# Designing an antibody Fv against the toxin RelE

The site considered here on the bacterial addiction module toxin RelE is chemically mixed. A short helix presents acidic, basic, amide and hydrophobic side chains close together, with strands on one side and the end of the chain on the other. A binder must cover the nonpolar surface while finding partners for the polar groups it takes away from water.

Target sequence: MKVIGKGVINEFKAKHADARSQVDSWLAEAEAAVWETPAGVKQRYGSASIINSNVVFNIKGNAYRLWVKINYKNGVVLIKKAGTHNEYMKWSIE

Starting Fv: VH: EVKLVESGGGLVKPGGSLKLSCAASGFTLSRYTMSWIRQTPEKRLEWVATIKPLGDEKYYPDSVKGRFTISKDNARNTLYLQMSSLRSGDTALYYCTRLADNPTEMDVWGQGTTVTVSS VL: DVLMTQTPLSLPVSLGDQASISCRSSQSSLYGDPDDDFEWYLQKPGQSPKLLIYKASNRVSGVPDRFSGSGSGTDFTLKISRVEAEDLGVYYCFQINGSTLTFGSGTKLEIK

The predicted pose of the binder on its target:
Amino acid sequence: MKVIGKGVINEFKAKHADARSQVDSWLAEAEAAVWETPAGVKQRYGSASIINSNVVFNIKGNAYRLWVKINYKNGVVLIKKAGTHNEYMKWSIE
Amino acid sequence: EVKLVESGGGLVKPGGSLKLSCAASGFTLSRYTMSWIRQTPEKRLEWVATIKPLGDEKYYPDSVKGRFTISKDNARNTLYLQMSSLRSGDTALYYCTRLADNPTEMDVWGQGTTVTVSS
Amino acid sequence: DVLMTQTPLSLPVSLGDQASISCRSSQSSLYGDPDDDFEWYLQKPGQSPKLLIYKASNRVSGVPDRFSGSGSGTDFTLKISRVEAEDLGVYYCFQINGSTLTFGSGTKLEIK
């Protein structure tokens, strides 16, 4: 997948050094992946929440959340937000 | 104008049931995390339920878990709170809320609807 | 359970006075967020609560700079440098901790 909006996770990693390796692993997998449907995402990331084009990944168990939008037709992942579980409790989606 | 209007409150006997409604206008309810918060006669604020966008996750405090159900109808742009096994401690003014996600959005509260649980 | 204890419960002041309200959480944030998920709300008479301060110290747009929040961990303070009539009402602290939303007991700010 082509991943755009990486500034979001770069800021997140600067603030949350304990999540850095798991975010880097997620990014490497997303860039290498061919997710053609939500089922492909769910097969690899069984705990991910999927709402239309919106996907919320867990990072470091329940500590952090990563919200993306996926265009499955064009193979694009847009990073929207990254934050703690507490921040996630107030997130809105597009 | 962004607005929330609660309705469906009233007098109910202990053990009874009641369903509250919250009509949203000026925004699309399905895009936001929504909550019910109640204010007791002693003026304490108590959280009672949260629903994530599209209704995929719901959260409750232990005090209401198993008795209250938050839900929404996206076509009607309306939030609900189904209450059952009501107790005198559930007597309160019930607010529907959209809590602020970030500094560019303000939190939104309705005016509330009163539930009185009394013999 | 998280308990949020506010002091004082009632705060009578004269207009122009400084006011200070304290809030203590029984438990720090579960996820160690350095910004703490701590907020202050004001409920004016006959109105619903409104957010004043988020992330312990940040004013919501339109909130006057005479309001200031401080603190971290479990101890938080709201100060009003010069109380005006529009500041009267009940102040609540608030914290998100895990999946739980908790309000403080409230502090009534009123004129002597």
């Amino acid at each position: 997948m082509k991943v755009i909006g990486k500034g979001v996770i770069n800021e997140f990693k600067a603030k949350h050094a304990d999540a850095r390796s798991q975010v880097d692993s997620w990014l490497a997998e997303a860039e290498a992946a061919v997710w053609e449907t939500p089922a492909g995402v769910k097969q690899r990331y069984g705990s991910a929440s999927i709402i239309n084009s919106n996907v919320v990944f867990n990072i470091k168990g329940n500590a952090y959340r990563l919200w993306v939008k996926i265009n499955y037709k064009n193979g694009v992942v847009l990073i929207k937000k990254a934050g703690t579980h507490n921040e996630y409790m107030k997130w809105s989606i597009e | 104008e962004v607005k929330l209007v609660e309705s469906g409150g009233g007098l109910v006997k202990p053990g009874g049931s009641l369903k509250l409604s919250c009509a949203a206008s000026g925004f699309t309810l399905s895009r936001y995390t929504m909550s019910w918060i109640r204010q007791t006669p002693e003026k304490r604020l108590e959280w009672v339920a949260t629903i994530k966008p599209l209704g995929d996750e719901k959260y409750y405090p232990d005090s209401v878990k198993g008795r209250f159900t938050i839900s929404k109808d996206n076509a009607r742009n309306t939030l609900y709170l189904q209450m059952s096994s009501l107790r005198s401690g559930d007597t309160a003014l019930y607010y529907c809320t959209r809590l602020a996600d970030n500094p560019t959005e303000m939190d939104v509260w309705g005016q509330g609807t009163t539930v009185t649980v009394s013999s | 359970d998280v308990l949020m204890t506010q002091t004082p419960l009632s705060l009578p002041v004269s207009l122009g006075d400084q006011a200070s309200i304290s809030c203590r959480s029984s438990q720090s944030s579960l996820y160690g967020d350095p910004d703490d998920d701590f907020e202050w709300y004001l409920q004016k008479p006959g109105q619903s609560p409104k957010l004043l301060i988020y992330k312990a110290s940040n004013r919501v747009s339109g909130v006057p700079d005479r309001f200031s929040g401080s603190g971290s961990g479990t101890d938080f303070t709201l100060k009003i440098s010069r109380v005006e009539a529009e500041d009267l009402g009940v102040y609540y602290c608030f914290q998100i901790n895990g999946s739980t939303l908790t309000f403080g007991s409230g502090t009534k700010l009123e004129i002597k």

Every structure and outcome below is a computational prediction, and nothing has been measured. HC and LC mark residues of the binder's heavy and light chains, numbered sequentially along each chain. Each round mutates the current lead, initially the starting Fv, and is compared with it.

## CDR-L3, CDR-H3 and the facing helix

Round 1 introduces LC Gly98Trp, and the ranking is essentially unchanged. The backbone hydrogen bond from this CDR-L3 position to target Asn86 survives, and the indole adds packing against target Asn62 and His85. However, LC Tyr31 and LC Ser99 lose their contacts with that histidine, and HC Leu54 loses target Ile93. The gains and losses may simply cancel.

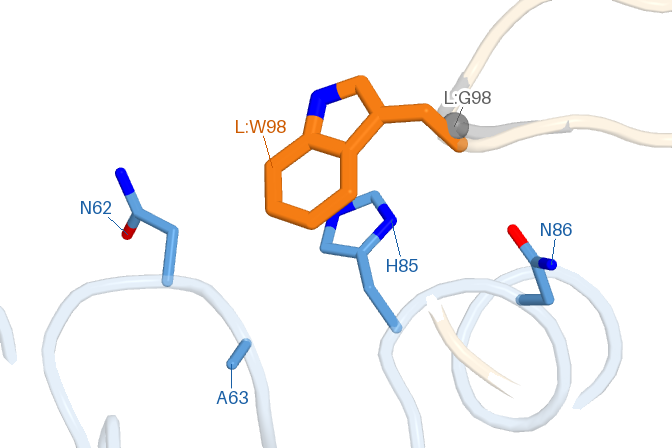
LC Gly98Trp near target Asn62, Ala63, His85 and Asn86, with the old residue in gray, the new one in orange and the target in blue. The close-ups each come from a single predicted structure, whose polar contacts are dashed; the text follows the consensus of the predictions, so the two can differ.

In round 2, HC Leu99Phe leaves the modelled interface about as good as before. Either side chain in this CDR-H3 position packs against target Lys90, whose methylene groups offer a nonpolar surface. The ring finds no new partner, and HC Ala100 loses its backbone hydrogen bond to the lysine.

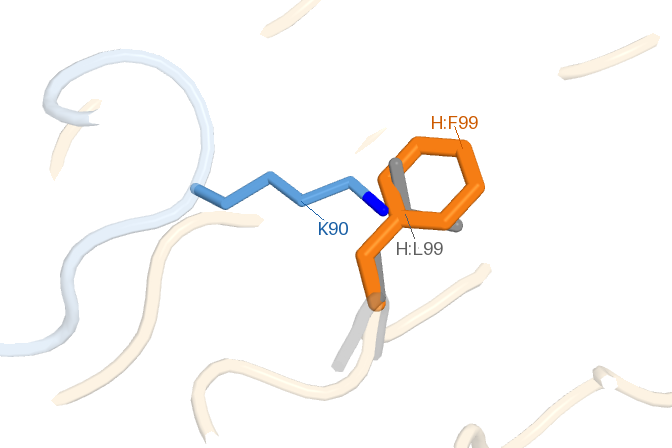
HC Leu99Phe beside target Lys90.

Round 3 combines HC Leu54Thr, HC Asp101Glu and LC Ile96Leu, and the variant ranks worse. In the lead, HC Leu54 lies against target Ile51 and Ile93, and LC Ile96 against target Asn86, Met89 and Lys90. HC Asp101 forms a salt bridge with target Lys81, hydrogen-bonds to Ser92 and rests on Lys90 and Trp91. The variant cannot be placed reliably, so lost hydrophobic bulk, a longer acid and altered branching all remain possible causes.

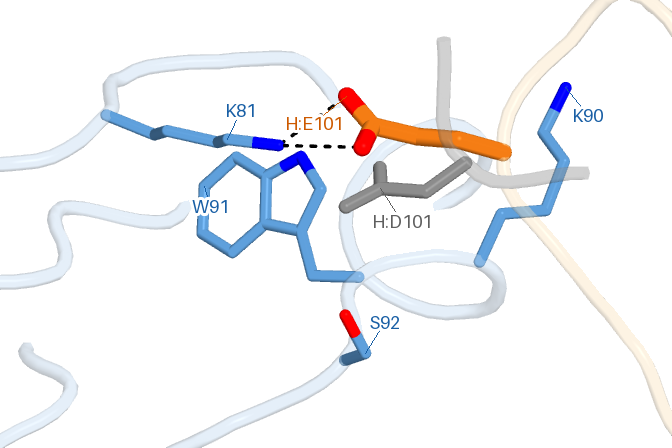
HC Asp101Glu with target Lys81, Lys90, Trp91 and Ser92.

LC Ser29Thr, in round 4, is computed to be neutral. Threonine keeps a hydroxyl at this CDR-L1 position and preserves the hydrogen bond to target Asn86, so the extra methyl appears to be tolerated. Elsewhere, HC Leu99 no longer packs against target Lys90.

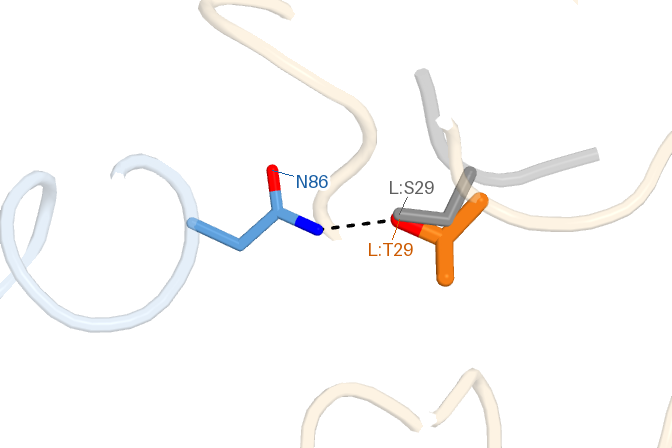
LC Ser29Thr beside target Asn86.

Round 5 tests HC Ala100Gln, which ranks level with the lead. Alanine hydrogen-bonds to target Lys90 through its backbone, whereas glutamine only grazes that residue. The longer polar side chain finds no partner, and the lost bond seems to cost little.

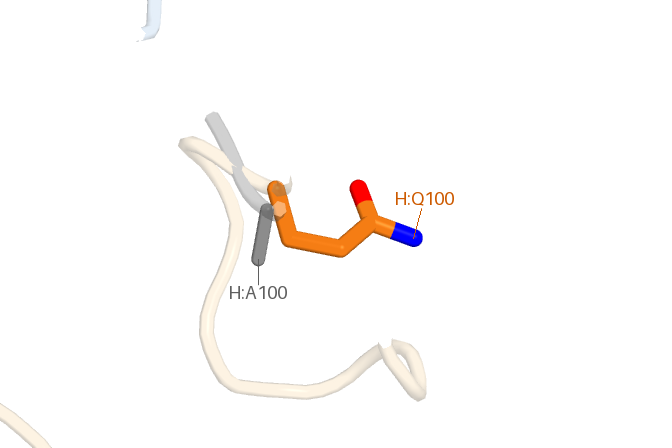
HC Ala100Gln, with no target residue near enough to be drawn.

With LC Glu39Gln in round 6, the modelled interface deteriorates sharply. The glutamate at the end of CDR-L1 forms a salt bridge with target Lys90, and the variant has no dependable binding geometry. Because glutamine is nearly the same size and shape but neutral, the likely explanation is that the lysine needs a countercharge when the binder surrounds it.

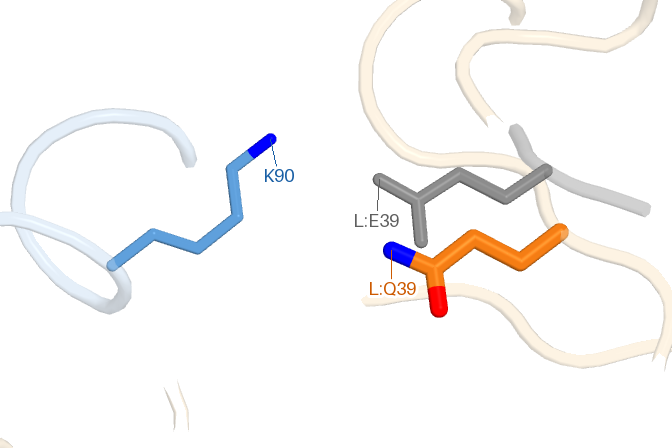
LC Glu39Gln beside target Lys90.

Round 7 makes LC Ile96Met, a poorer predicted binder. Isoleucine fits against target Asn86, Met89 and Lys90, while the methionine variant yields no trustworthy complex. Both residues are hydrophobic, so the compact, beta-branched shape may be what matters. That reading is consistent with round 3, although leucine is not tested alone there.

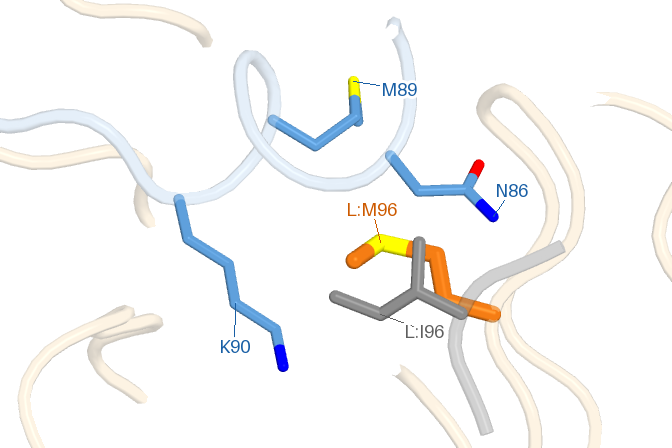
LC Ile96Met with target Asn86, Met89 and Lys90.

## CDR-L1 and other contacts along the helix

The mutations of round 8 are HC Thr33Glu, LC Ser29Tyr and LC Leu101Trp, and together they are computed to be strongly unfavorable. In the lead, HC Thr33 hydrogen-bonds to the backbone of target Trp91, LC Ser29 bonds to target Asn86, and LC Leu101 just reaches target Met89. Every replacement is larger, so crowding is plausible, but the variant's placement is too uncertain to single out a cause.

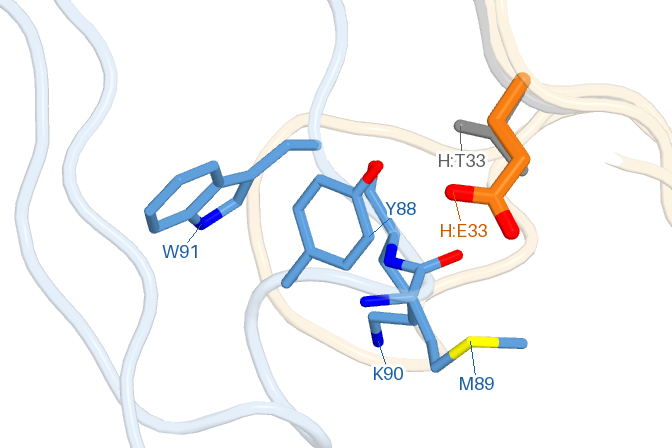
HC Thr33Glu near target Tyr88, Met89, Lys90 and Trp91, with the variant superimposed on the earlier design's pose.

Round 9 brings together LC Tyr31Trp, LC Asp37Lys and LC Leu101Asp, and the result ranks far worse. LC Tyr31 originally covers target Asn62, Ala63 and His85, while LC Asp37 packs against and hydrogen-bonds to target Asn86. The mutations enlarge a ring, reverse a charge and put an acid near target Met89. Any of these could be responsible, and no reliable structure emerges to distinguish them.

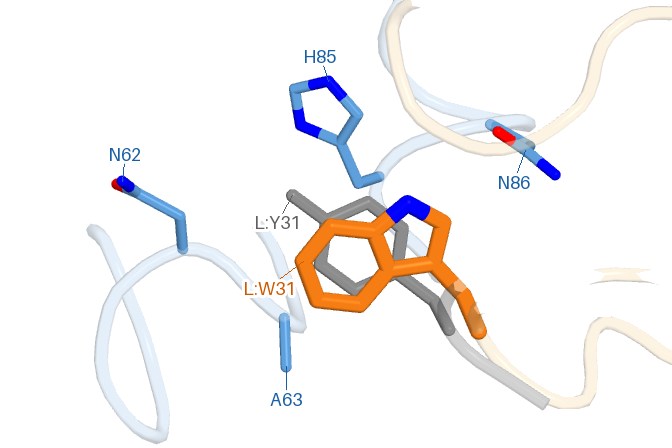
LC Tyr31Trp with target Asn62, Ala63, His85 and Asn86.

For LC Asp33Gly in round 10, the ranking holds steady. The aspartate only brushes target Lys15 and Thr84, and glycine makes no lasting contact, so little is apparently given up. HC Arg31 gains packing against target Ile93, while HC Leu99 loses it against target Lys90. The starting Fv remains the current lead.

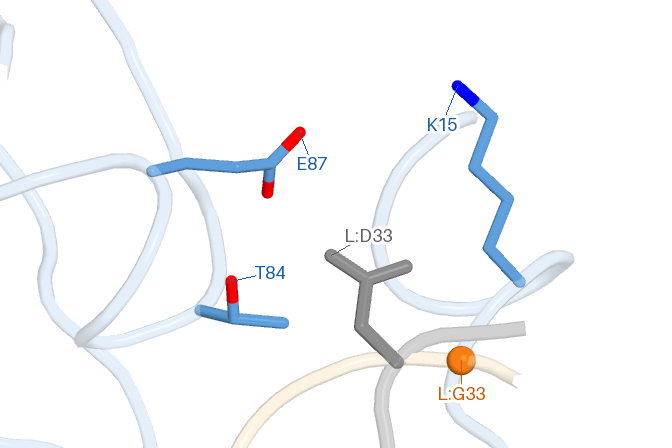
LC Asp33Gly near target Lys15, Thr84 and Glu87.

## CDR-H2, the strands and the target's C-terminus

Round 11 introduces HC Leu54Phe, and the modelled interface improves. Leucine reaches target Ile51 and Ile93. Phenylalanine keeps these contacts and extends across the strands to target Ser49, Ile50, Asn54 and Val56, although HC Leu99 loses its packing against target Lys90. The broad ring probably covers this largely nonpolar patch more fully, a view compatible with the result for the smaller threonine among the mutations of round 3. The variant becomes the current lead.

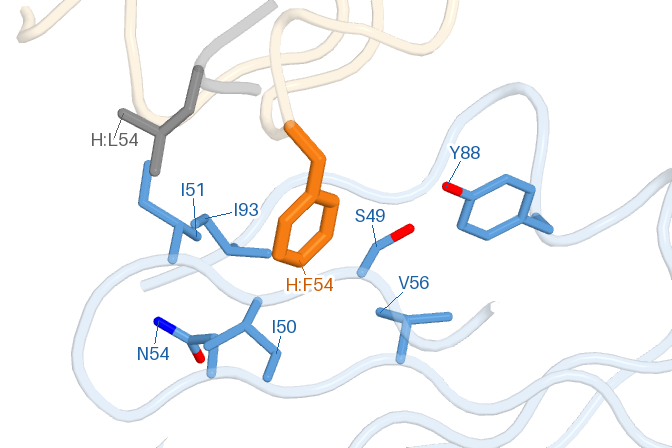
HC Leu54Phe with target Ser49, Ile50, Ile51, Asn54, Val56, Tyr88 and Ile93, the old binder being superimposed on the new pose.

HC Lys52Met follows in round 12 and gives a much better predicted binder. The lysine packs against target Tyr88 and hydrogen-bonds to the backbone of Tyr88 and Trp91. Methionine gives up these bonds and packs against both Tyr88 and Met89. A reasonable inference is that the bonds never repaid the cost of removing an ammonium group from water, whereas an uncharged chain of similar length suits these neighbors.

Nearby contacts also rearrange. HC Arg31 gains a salt bridge with target Glu94 and HC Tyr32 a hydrogen bond to target Ser92, while HC Thr33 loses its bonds to target Trp91 and Ser92, and HC Glu57 its bond to target Tyr88. The mutation is carried forward alongside HC Phe54.

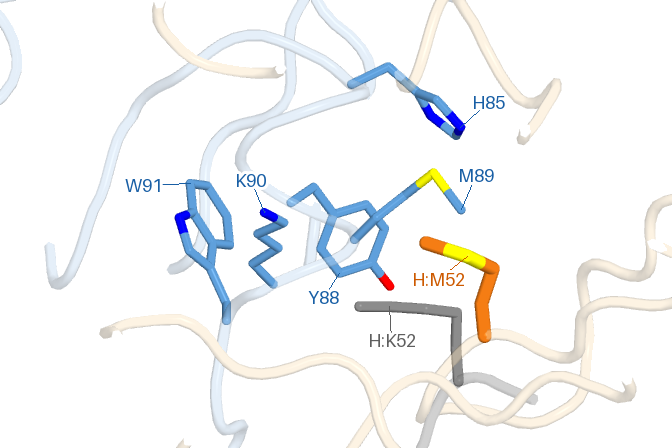
HC Lys52Met with target His85, Tyr88, Met89, Lys90 and Trp91.

Round 13 applies HC Arg31Leu, LC Gly98Ser and LC Ser99Leu, a combination computed to be highly unfavorable. The binder shifts on the target. HC Leu31 retains neither the arginine's backbone bond to target Ile93 nor its salt bridge with Glu94. LC Ser98 loses the backbone bond to target Asn86, and LC Leu99 grazes target Ile4 instead of His85 and Met89. HC Phe54 also sheds part of its packing. Losing the arginine is a plausible cause, but the light-chain mutations cannot be excluded.

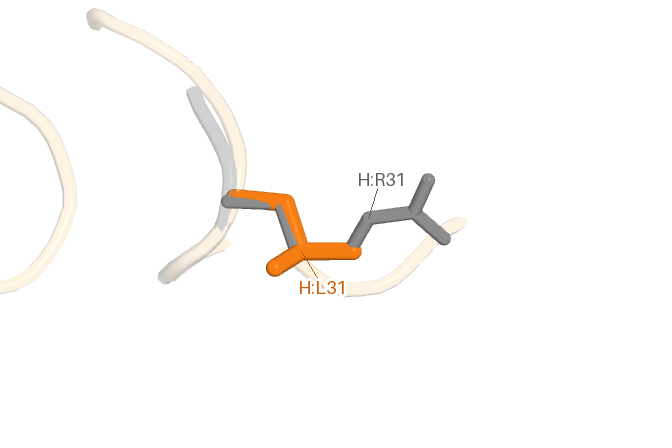
HC Arg31Leu with the old binder superimposed on the new pose and no target residue within drawing distance.

## The rim of the interface

In round 14, HC Ala100Gly makes no appreciable difference to the ranking. Both residues contact target Lys90 only lightly, though HC Asp101 loses a backbone hydrogen bond to it. Taken with round 5, this suggests that the side chain here contributes little on its own.

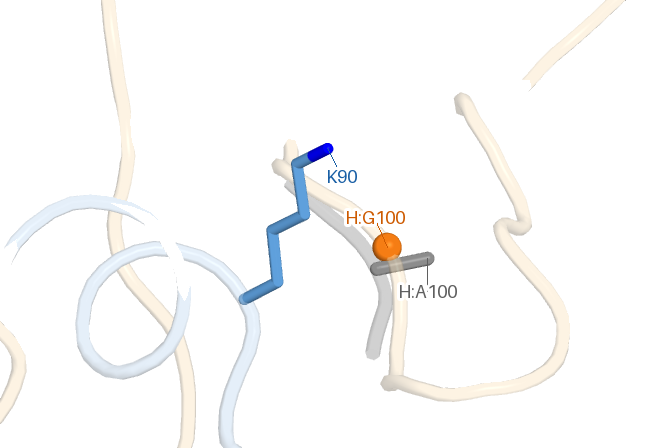
HC Ala100Gly beside target Lys90.

Round 15 tests HC Glu57Ala, which ranks far below the current lead. By now this CDR-H2 glutamate forms a salt bridge with target Arg65, and alanine makes no stable contact. HC Pro53 also loses its packing against target Tyr88, and HC Tyr32 its bond to target Ser92, although LC Tyr31 gains contact with target Asn86. The ion pair probably helps hold the loop in position.

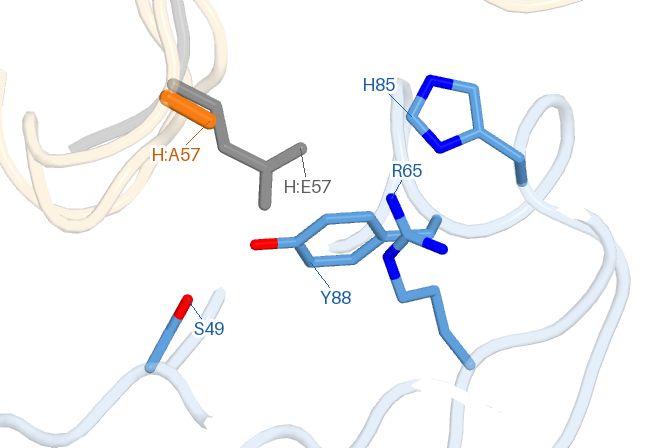
HC Glu57Ala with target Ser49, Arg65, His85 and Tyr88.

LC Asp36Glu, in round 16, is neither a better nor a poorer predicted binder. The longer acid exchanges a glancing contact with target Lys15 for an equally faint one with target Lys90. Neither forms a salt bridge, which may explain the indifference.

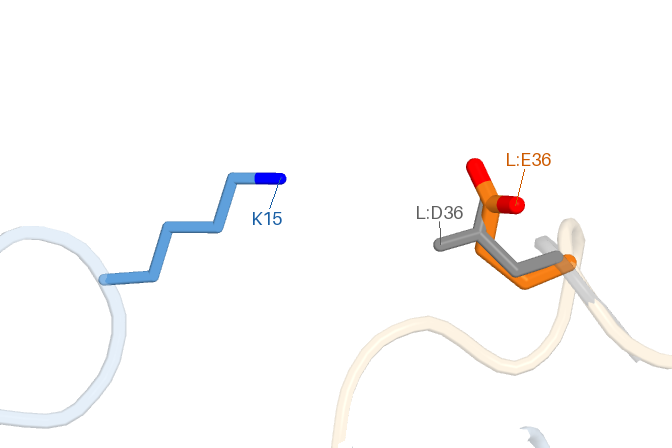
LC Asp36Glu near target Lys15.

Round 17 combines HC Ala100Gly, HC Glu105Ser and LC Pro34Asp, and the set is computed to be favorable. LC Pro34 has no steady target contact, whereas the aspartate hydrogen-bonds to target Thr84 and packs against Thr84 and Asn86, despite lying near the like charge of Glu87. HC Gly100 still only skims target Lys90, as HC Ser105 now does in place of a glutamate that had no stable partner.

Elsewhere, LC Asp33 gains a hydrogen bond to target His16, LC Tyr31 packs against target Tyr64, and the backbone of HC Pro103 bonds to target Lys90. Some contacts of HC Tyr32, HC Asp101 and LC Asp37 disappear. Since the glycine alone is neutral in round 14, the other mutations probably contribute, but their effects cannot be separated. All three are kept.

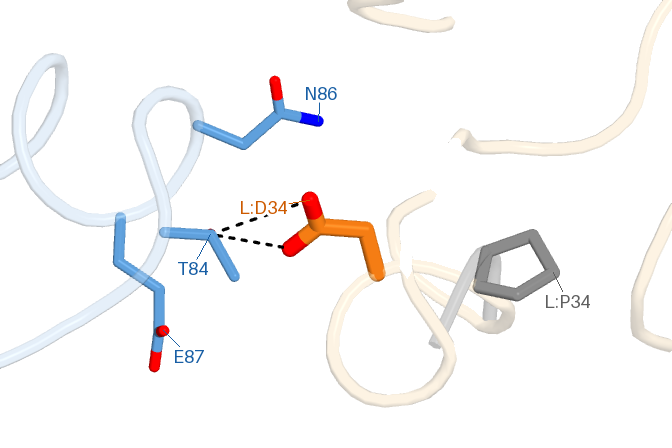
LC Pro34Asp with target Thr84, Asn86 and Glu87.

## What the RelE surface asks of a binder

The best design carries HC Lys52Met, HC Leu54Phe, HC Ala100Gly, HC Glu105Ser and LC Pro34Asp. It ranks far better than the starting Fv, and its interface is predicted with confidence.

Final Fv: VH: EVKLVESGGGLVKPGGSLKLSCAASGFTLSRYTMSWIRQTPEKRLEWVATIMPFGDEKYYPDSVKGRFTISKDNARNTLYLQMSSLRSGDTALYYCTRLGDNPTSMDVWGQGTTVTVSS VL: DVLMTQTPLSLPVSLGDQASISCRSSQSSLYGDDDDDFEWYLQKPGQSPKLLIYKASNRVSGVPDRFSGSGSGTDFTLKISRVEAEDLGVYYCFQINGSTLTFGSGTKLEIK

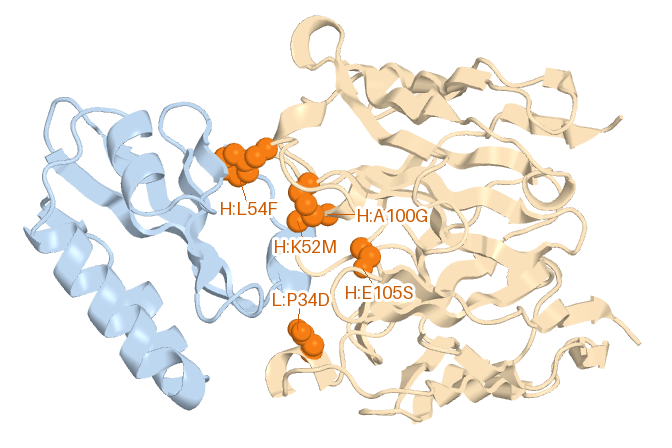
The final complex, with the target in pale blue, the binder in pale orange and the side chains that differ from the start as orange spheres.

The predictions point most clearly to CDR-H2. They favor an aromatic ring at HC 54 over the patch around target Ile51, Val56 and Ile93, an uncharged hydrophobic chain at HC 52 against target Tyr88 and Met89, and an acid at HC 57 paired with target Arg65.

Along the helix, they favor isoleucine at LC 96 and acidic residues around target Lys90. The evidence for LC Glu39 comes from the starting Fv, and in the final model it is LC Asp37 that forms the salt bridge. HC Arg31 facing target Glu94 and LC Asp34 facing target Thr84 also look useful, though each is tested only in combination. HC 99 and 100 and LC 29, 33, 36 and 98 each tolerate at least one substitution without predicted gain.

The models argue against placing a positive charge beside target Tyr88 and Met89, removing the acids that pair with target Arg65 and Lys90, and treating hydrophobic side chains as interchangeable at LC 96.